# Swapping residues in a minibinder against a MarR family regulator

The target was a DNA-binding MarR family transcriptional regulator from Paracoccaceae.

Target sequence: MSHHDRPRAQGSARPQFAYQRAHGPSRVGRPDEVHLDDLGLERFERLSLALLRWHFQNFAQPDSHGWLMAMRIAAAHVGSRQAGVLCYDIVTVVQSLRMARKTPVTFNPEDCACCRIWLTPDERRLVALLKALRKGQQGQAQVIAQVLCDGVPDAPLLASMQVLLSHHAQPDPLSH

Starting binder sequence: MREEVRKKLESMTFEEASEEFKAVLERAAEALLRSEPGNYSPEDREALAEAKAFAEVFFEVFPDLV

All the structures and binding effects described here were computed, not measured.

## Helix 2 and the loop that follows it

The first mutant combined E26Q and E56D, and its predicted affinity was higher than the starting binder's. In helix 2, Gln26 lay against the target's Arg81 just as Glu26 had, now without the negative charge. Position 56, in helix 3, made no lasting contact with the target as either glutamate or aspartate. The contacts did not explain the gain, and neither swap could be credited alone. Both were kept, making this mutant the parent.

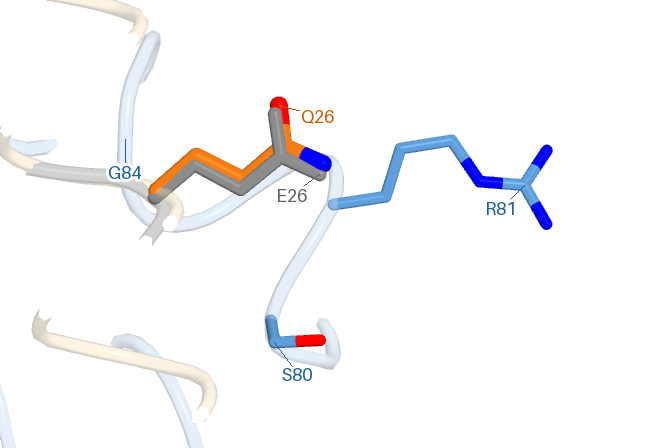
E26Q near the target's Ser80, Arg81 and Gly84, with the old side chain in gray, the new one in orange and target residues in blue. In every panel, a dashed line is a polar contact in that particular model; the description keeps to bonds found in a majority of the models.

L32F with L33H came out far behind in the prediction. The parent's Leu32 nestled against the target's Leu68, Met71 and Arg72, while Leu33 covered the target's Ala75, Gly79 and Ser80. The mutant could not be placed reliably on the target. Rigid rings, one of them polar, may have fitted poorly where the leucines had sat, though either swap could have been responsible. The parent stayed.

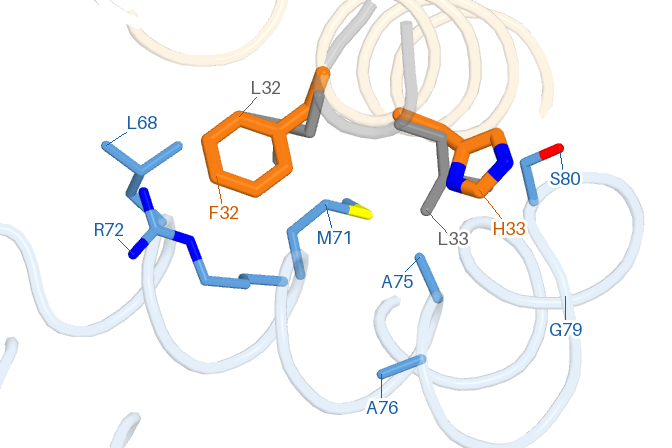
L32F and L33H with target residues including Leu68, Met71, Arg72, Ala75 and Ser80.

P37L, in the loop after helix 2, gave a large predicted loss and was dropped. Pro37 had only grazed the target's Arg72, and Leu37 made no steady contact. Nearby, Arg72 lost its hydrogen bond to the binder's Tyr40 and formed a salt bridge with the binder's Glu36. Leu25 and Leu33 also came away from the target's Cys87 and Ala75, respectively. Proline restricts the backbone, so it probably held the loop in a shape that positioned these other residues.

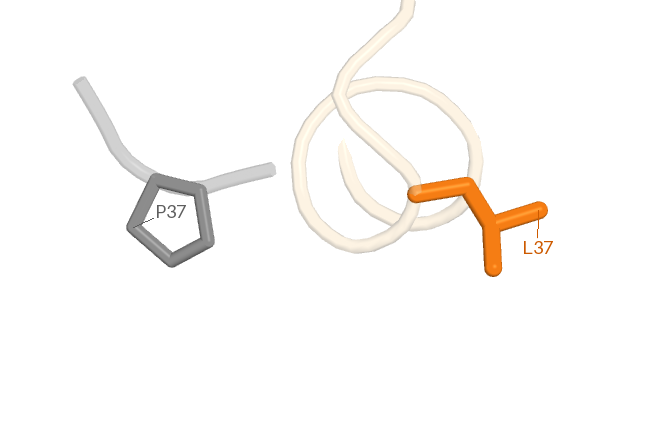
P37L, with the old binder laid onto the new pose and no target residue close enough to draw.

With L32M and L65A together, predicted affinity was far lower, and neither swap was kept. No dependable binding pose emerged. In the parent, Leu32 met the target's Leu68, Met71 and Arg72, and Leu65, in the C-terminal tail, rested on the target's Thr92 and Gln95. Methionine is more flexible than leucine and alanine is much smaller, so the pair may have loosened both ends of the interface at once.

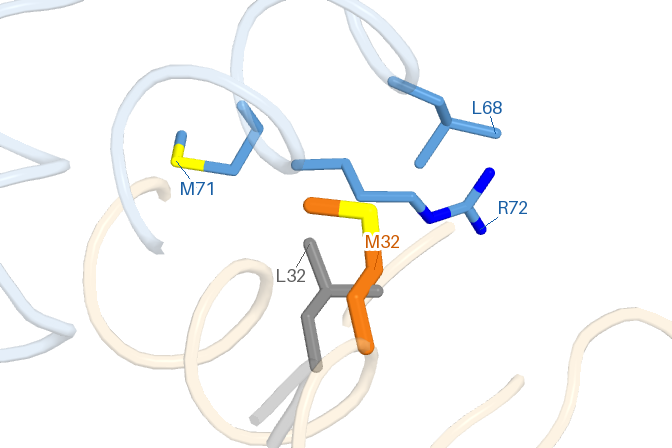
L32M beside the target's Leu68, Met71 and Arg72.

E15P left predicted affinity about the same. Neither Glu15 nor Pro15 had a persistent contact with the target. Proline usually disrupts the middle of a helix but is often tolerated in the first turn, and this position lay near the start of helix 2, which may be why it cost nothing evident. The parent kept Glu15.

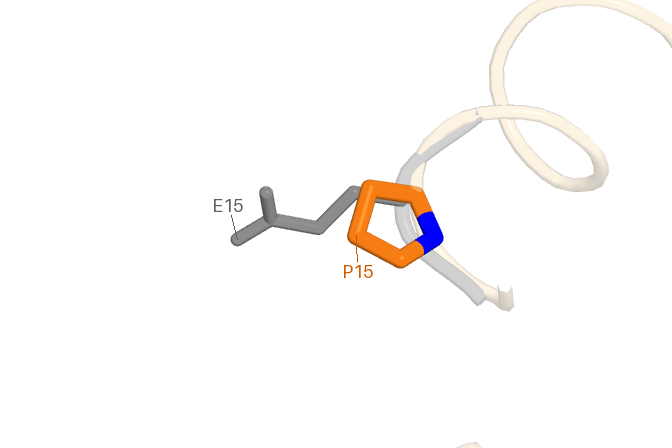
E15P, with no target residue near enough to be shown.

## Helix 3 along the target's Trp67 and Val91

The L48I mutant came out level in the prediction and was not carried forward. Leu48 only brushed the target's Trp67 and Leu68, and Ile48 did likewise. With so light a contact, moving the branch point of a hydrophobic side chain apparently mattered little.

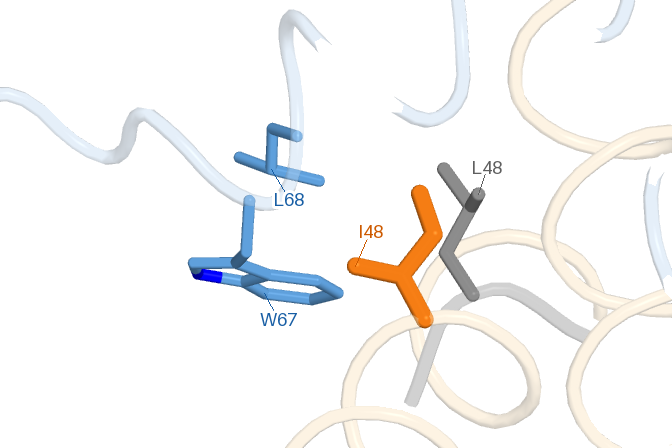
L48I next to the target's Trp67 and Leu68.

A55L produced a predicted gain. The binder's Ala55 had made no steady contact, whereas Leu55 reached the target's Trp67, already a partner of the binder's Ala51 and Lys52. Leucine suits a helix and offers a nonpolar surface to an indole ring, so it likely filled space that alanine had left open. This mutant became the parent, carrying E26Q, E56D and A55L.

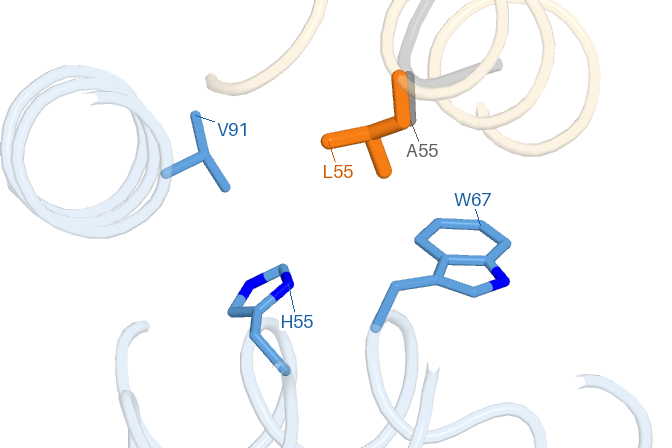
The binder's A55L swap with the target's His55, Trp67 and Val91.

Predicted affinity was lower for F58W. Trp58 leaned on the target's Tyr88 as Phe58 had, but its neighbors rearranged. The binder's Phe21 lost the target's Val91, and the binder's Phe59 left the target's Thr92 and picked up the target's own Phe59. The larger ring seems to have crowded the surrounding aromatic residues without finding a new partner itself. Phe58 was retained.

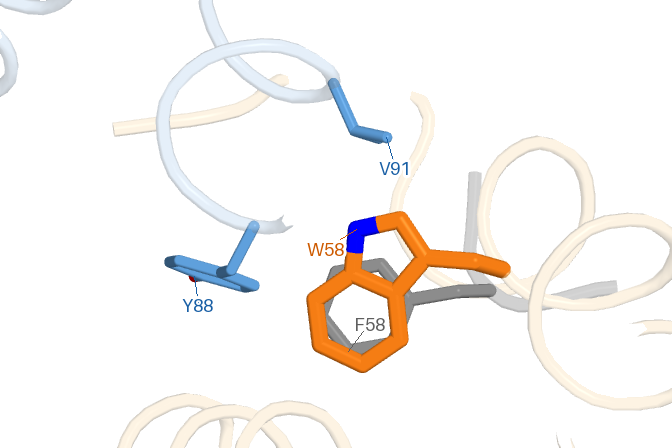
F58W alongside the target's Tyr88 and Val91.

F59H made no real difference to the prediction. The binder's Phe59 had touched the target's Val91, Thr92 and Gln95; His59 kept Val91 and Gln95, while the binder's Phe58 slipped off the target's Tyr88. This patch is partly polar, which may explain why a smaller, more polar ring served about as well. The parent was unchanged.

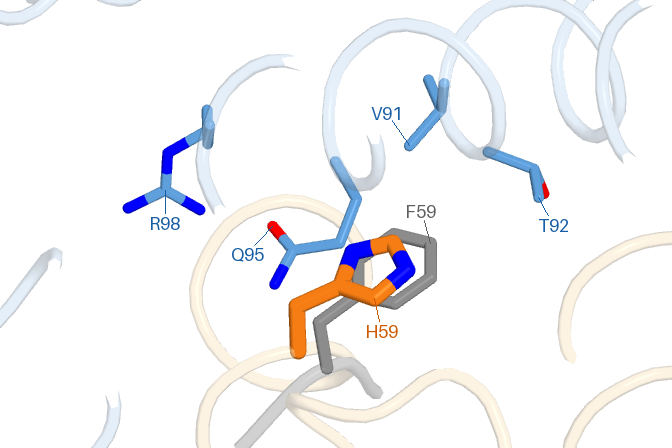
F59H among the target's Val91, Thr92, Gln95 and Arg98.

## Helix 2 against the target's Met71, Ser80 and Tyr88

S18R was also roughly neutral in the prediction and was not adopted. Ser18 had both touched the target's Tyr88 and hydrogen-bonded to it, and Arg18 kept the contact without the bond. Either that bond contributed little, or arginine's long side chain made up for it by lying against the ring.

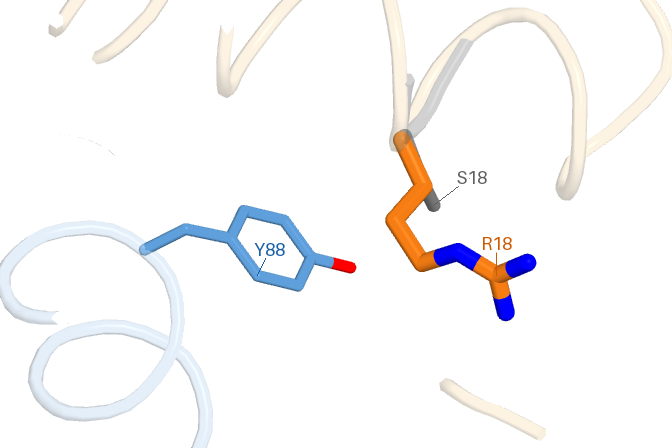
S18R beside the target's Tyr88.

Pairing K22D with P37W led to a large predicted loss. Lys22 had lain against the target's Tyr88, while Asp22 instead hydrogen-bonded to the backbone of the target's Val85. Trp37 lacked proline's light touch on the target's Arg72. The binder shifted, separating its Ser18, Leu25 and Ala29 from the target's Tyr88, Cys87 and Met71, respectively. Given P37L, losing the proline may have been enough, but aspartate also lacks lysine's long nonpolar stem. Both swaps were discarded.

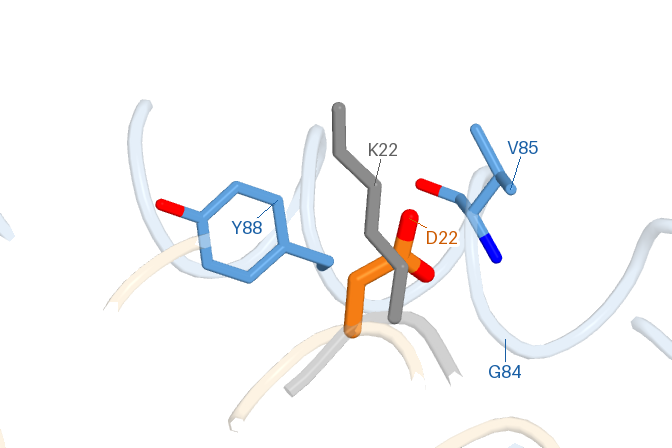
K22D with the target's Gly84, Val85 and Tyr88.

A29D put the mutant far behind the parent in the prediction. Ala29 had tucked its methyl group against the target's Met71 and Ser80, and with Asp29 there was no trustworthy pose to inspect. A larger, charged group probably could not fit this close approach, or could not stay hydrated there. Alanine stayed.

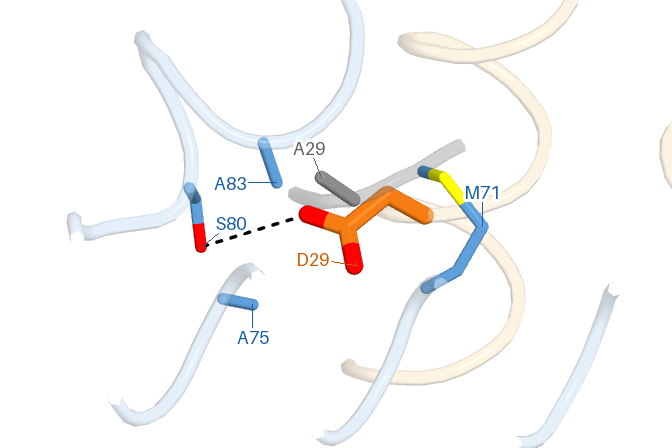
A29D amid the target's Met71, Ala75, Ser80 and Ala83.

For K22L plus A29K, predicted affinity was far lower. Lys29 still met the target's Met71 and Ser80 and even added a hydrogen bond to the Ser80 backbone. Leu22 sat on the target's Val85 instead of Tyr88. Meanwhile the binder's Ser18 lost the target's Tyr88, and Leu25 lost the target's Gly84 and Cys87. A long residue at 29 may have propped the helix away, consistent with A29D, although K22L could have shared the blame. Neither was kept.

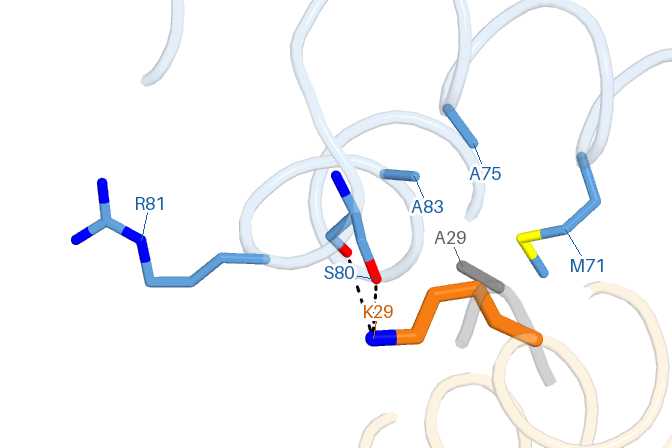
A29K with the target's Met71, Ala75, Ser80, Arg81 and Ala83.

L25V and P63R together came out behind in the prediction and were set aside. Leu25 had spanned the target's Met71, Gly84, Cys87 and Tyr88, and the shorter Val25 no longer reached Tyr88. In the tail, Pro63's backbone hydrogen bond to the target's Gln95 gave way to glancing contacts of Arg63 with Gln95 and Met99. The target's Met71 traded the binder's Ala29 for Ala51 and Leu55, and the binder's Lys22 gained the target's Gly84. Lost reach at 25 or a looser tail could each account for the result.

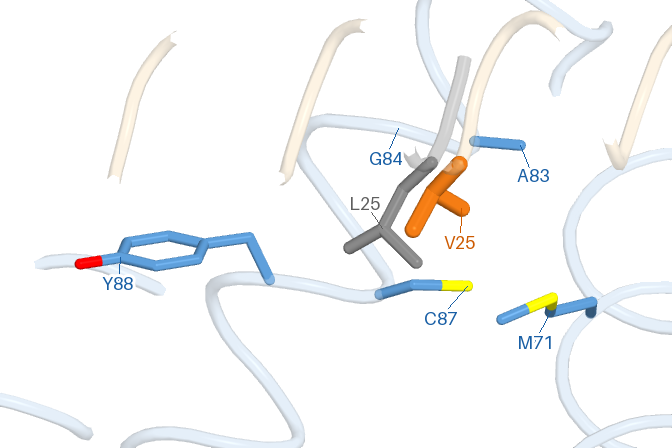
L25V facing the target's Met71, Ala83, Gly84, Cys87 and Tyr88.

## The Trp67 patch and the edges of the interface

L55Y left the prediction essentially where it was. Leu55 had rested on the target's Trp67; Tyr55 kept that contact, reached the target's Val91 and His55, and hydrogen-bonded to the histidine. The binder's Lys52 and Phe59 also gained the target's His65 and Phe59, respectively. However, Phe21, Ala29 and Glu30 in helix 2 lost the target's Val91, Met71 and Ser80, in that order. Better contact along one helix appeared to be offset along the other, and Leu55 remained.

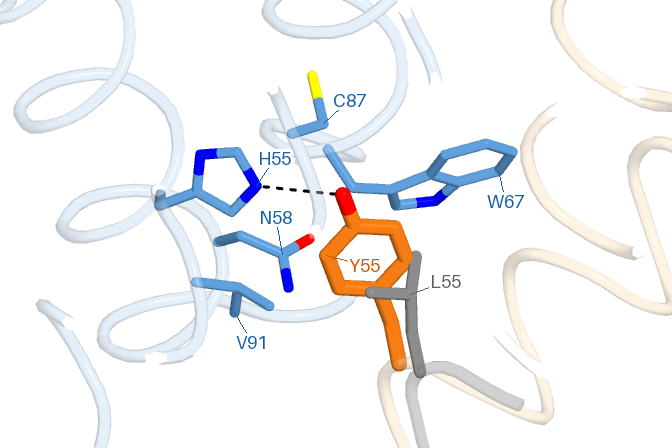
The binder's L55Y swap with the target's His55, Asn58, Trp67, Cys87 and Val91.

A large predicted loss followed K52V. Val52 still touched the target's Trp67, as Lys52 had, but the binder's Phe21, Leu25 and Ala29 parted from the target's Val91, Cys87 and Ser80, respectively. A new hydrogen bond from Gln26 to the target's Ser80 backbone did not compensate. Lysine can lay a long stem and a positive charge over a tryptophan ring, and valine's inability to do so may have changed how the binder sat. The parent kept Lys52.

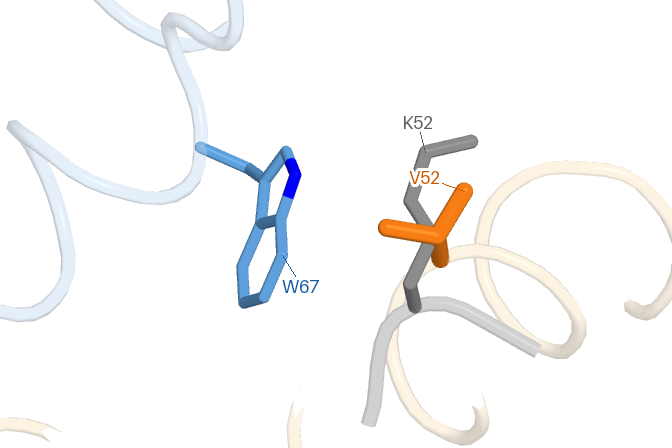
K52V against the target's Trp67.

The mutant carrying K52S and L65Q fell far behind in the prediction and was dropped. Ser52 stayed in touch with the target's Trp67, but Gln65 gave up Leu65's hold on the target's Thr92 and Gln95, and the binder's Phe21 again lost the target's Val91. This fitted a need for lysine's length or charge at 52. A polar residue may also have released the tail, though the effects could not be separated.

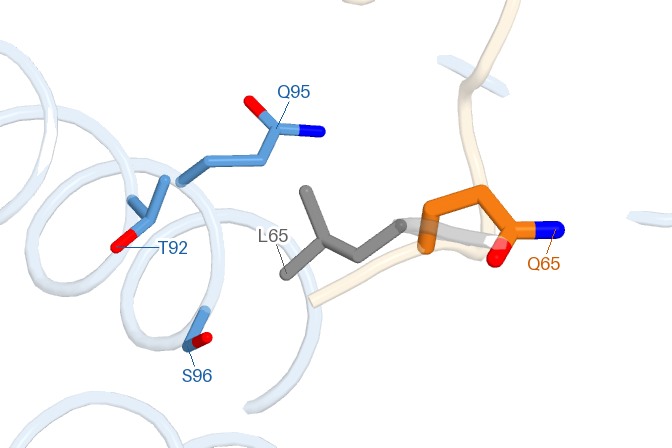
L65Q near the target's Thr92, Gln95 and Ser96.

Q26E with D64N gave about the same predicted affinity as the parent, which was retained. The restored Glu26 lay against the target's Arg81 as Gln26 had, and the binder's residue 64 only skimmed the target's Met99 in either form. This suggested that glutamine at 26 was not essential, but with D64N present it did not establish E56D as the source of the first mutant's gain.

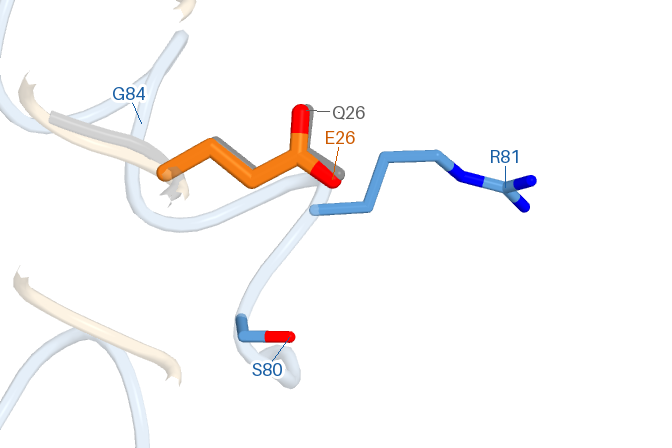
Q26E beside the target's Ser80, Arg81 and Gly84.

## The whole interface

The best design carried E26Q, E56D and A55L, and its predicted affinity was far higher than the starting binder's, with a confidently modelled interface.

Final sequence: MREEVRKKLESMTFEEASEEFKAVLQRAAEALLRSEPGNYSPEDREALAEAKAFLDVFFEVFPDLV

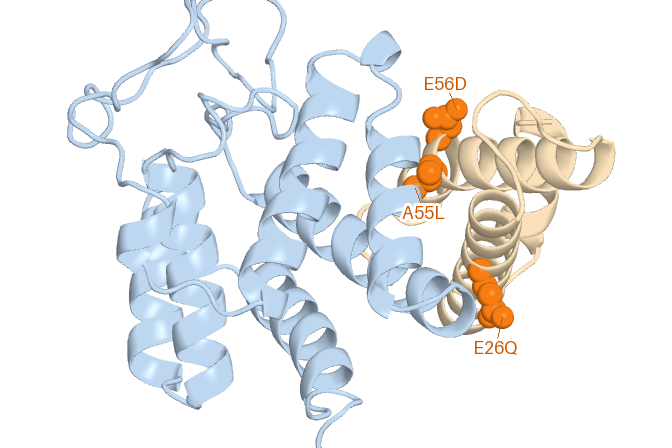
The final complex, with the target in pale blue, the binder in pale orange and side chains that differ from the start as orange spheres.

The predictions favored a binder that laid two helices closely over the target's Trp67, Met71, Tyr88 and Val91. On binder helix 2, that meant a small Ala29 flanked by hydrophobic Phe21, Leu25, Leu32 and Leu33, with Lys22 reaching the target's Tyr88. On helix 3, they favored a long Lys52 and a leucine or tyrosine at 55 against the target's Trp67, phenylalanine over tryptophan at 58, and either phenylalanine or histidine at 59. In the binder's loops, Pro37 and a hydrophobic Leu65 were preferred. The evidence for positions 22, 25, 32, 33 and 65 came only from paired swaps, and that for Phe21 only from contacts.

Binder positions 15, 18 and 48 tolerated the swaps tried, as did 26 and 64 together. The predictions argued against charge or bulk at 29, a short side chain at 52 and replacing Pro37. They also gave no reward for a new hydrogen bond or salt bridge when helix 2 lost its close fit in exchange.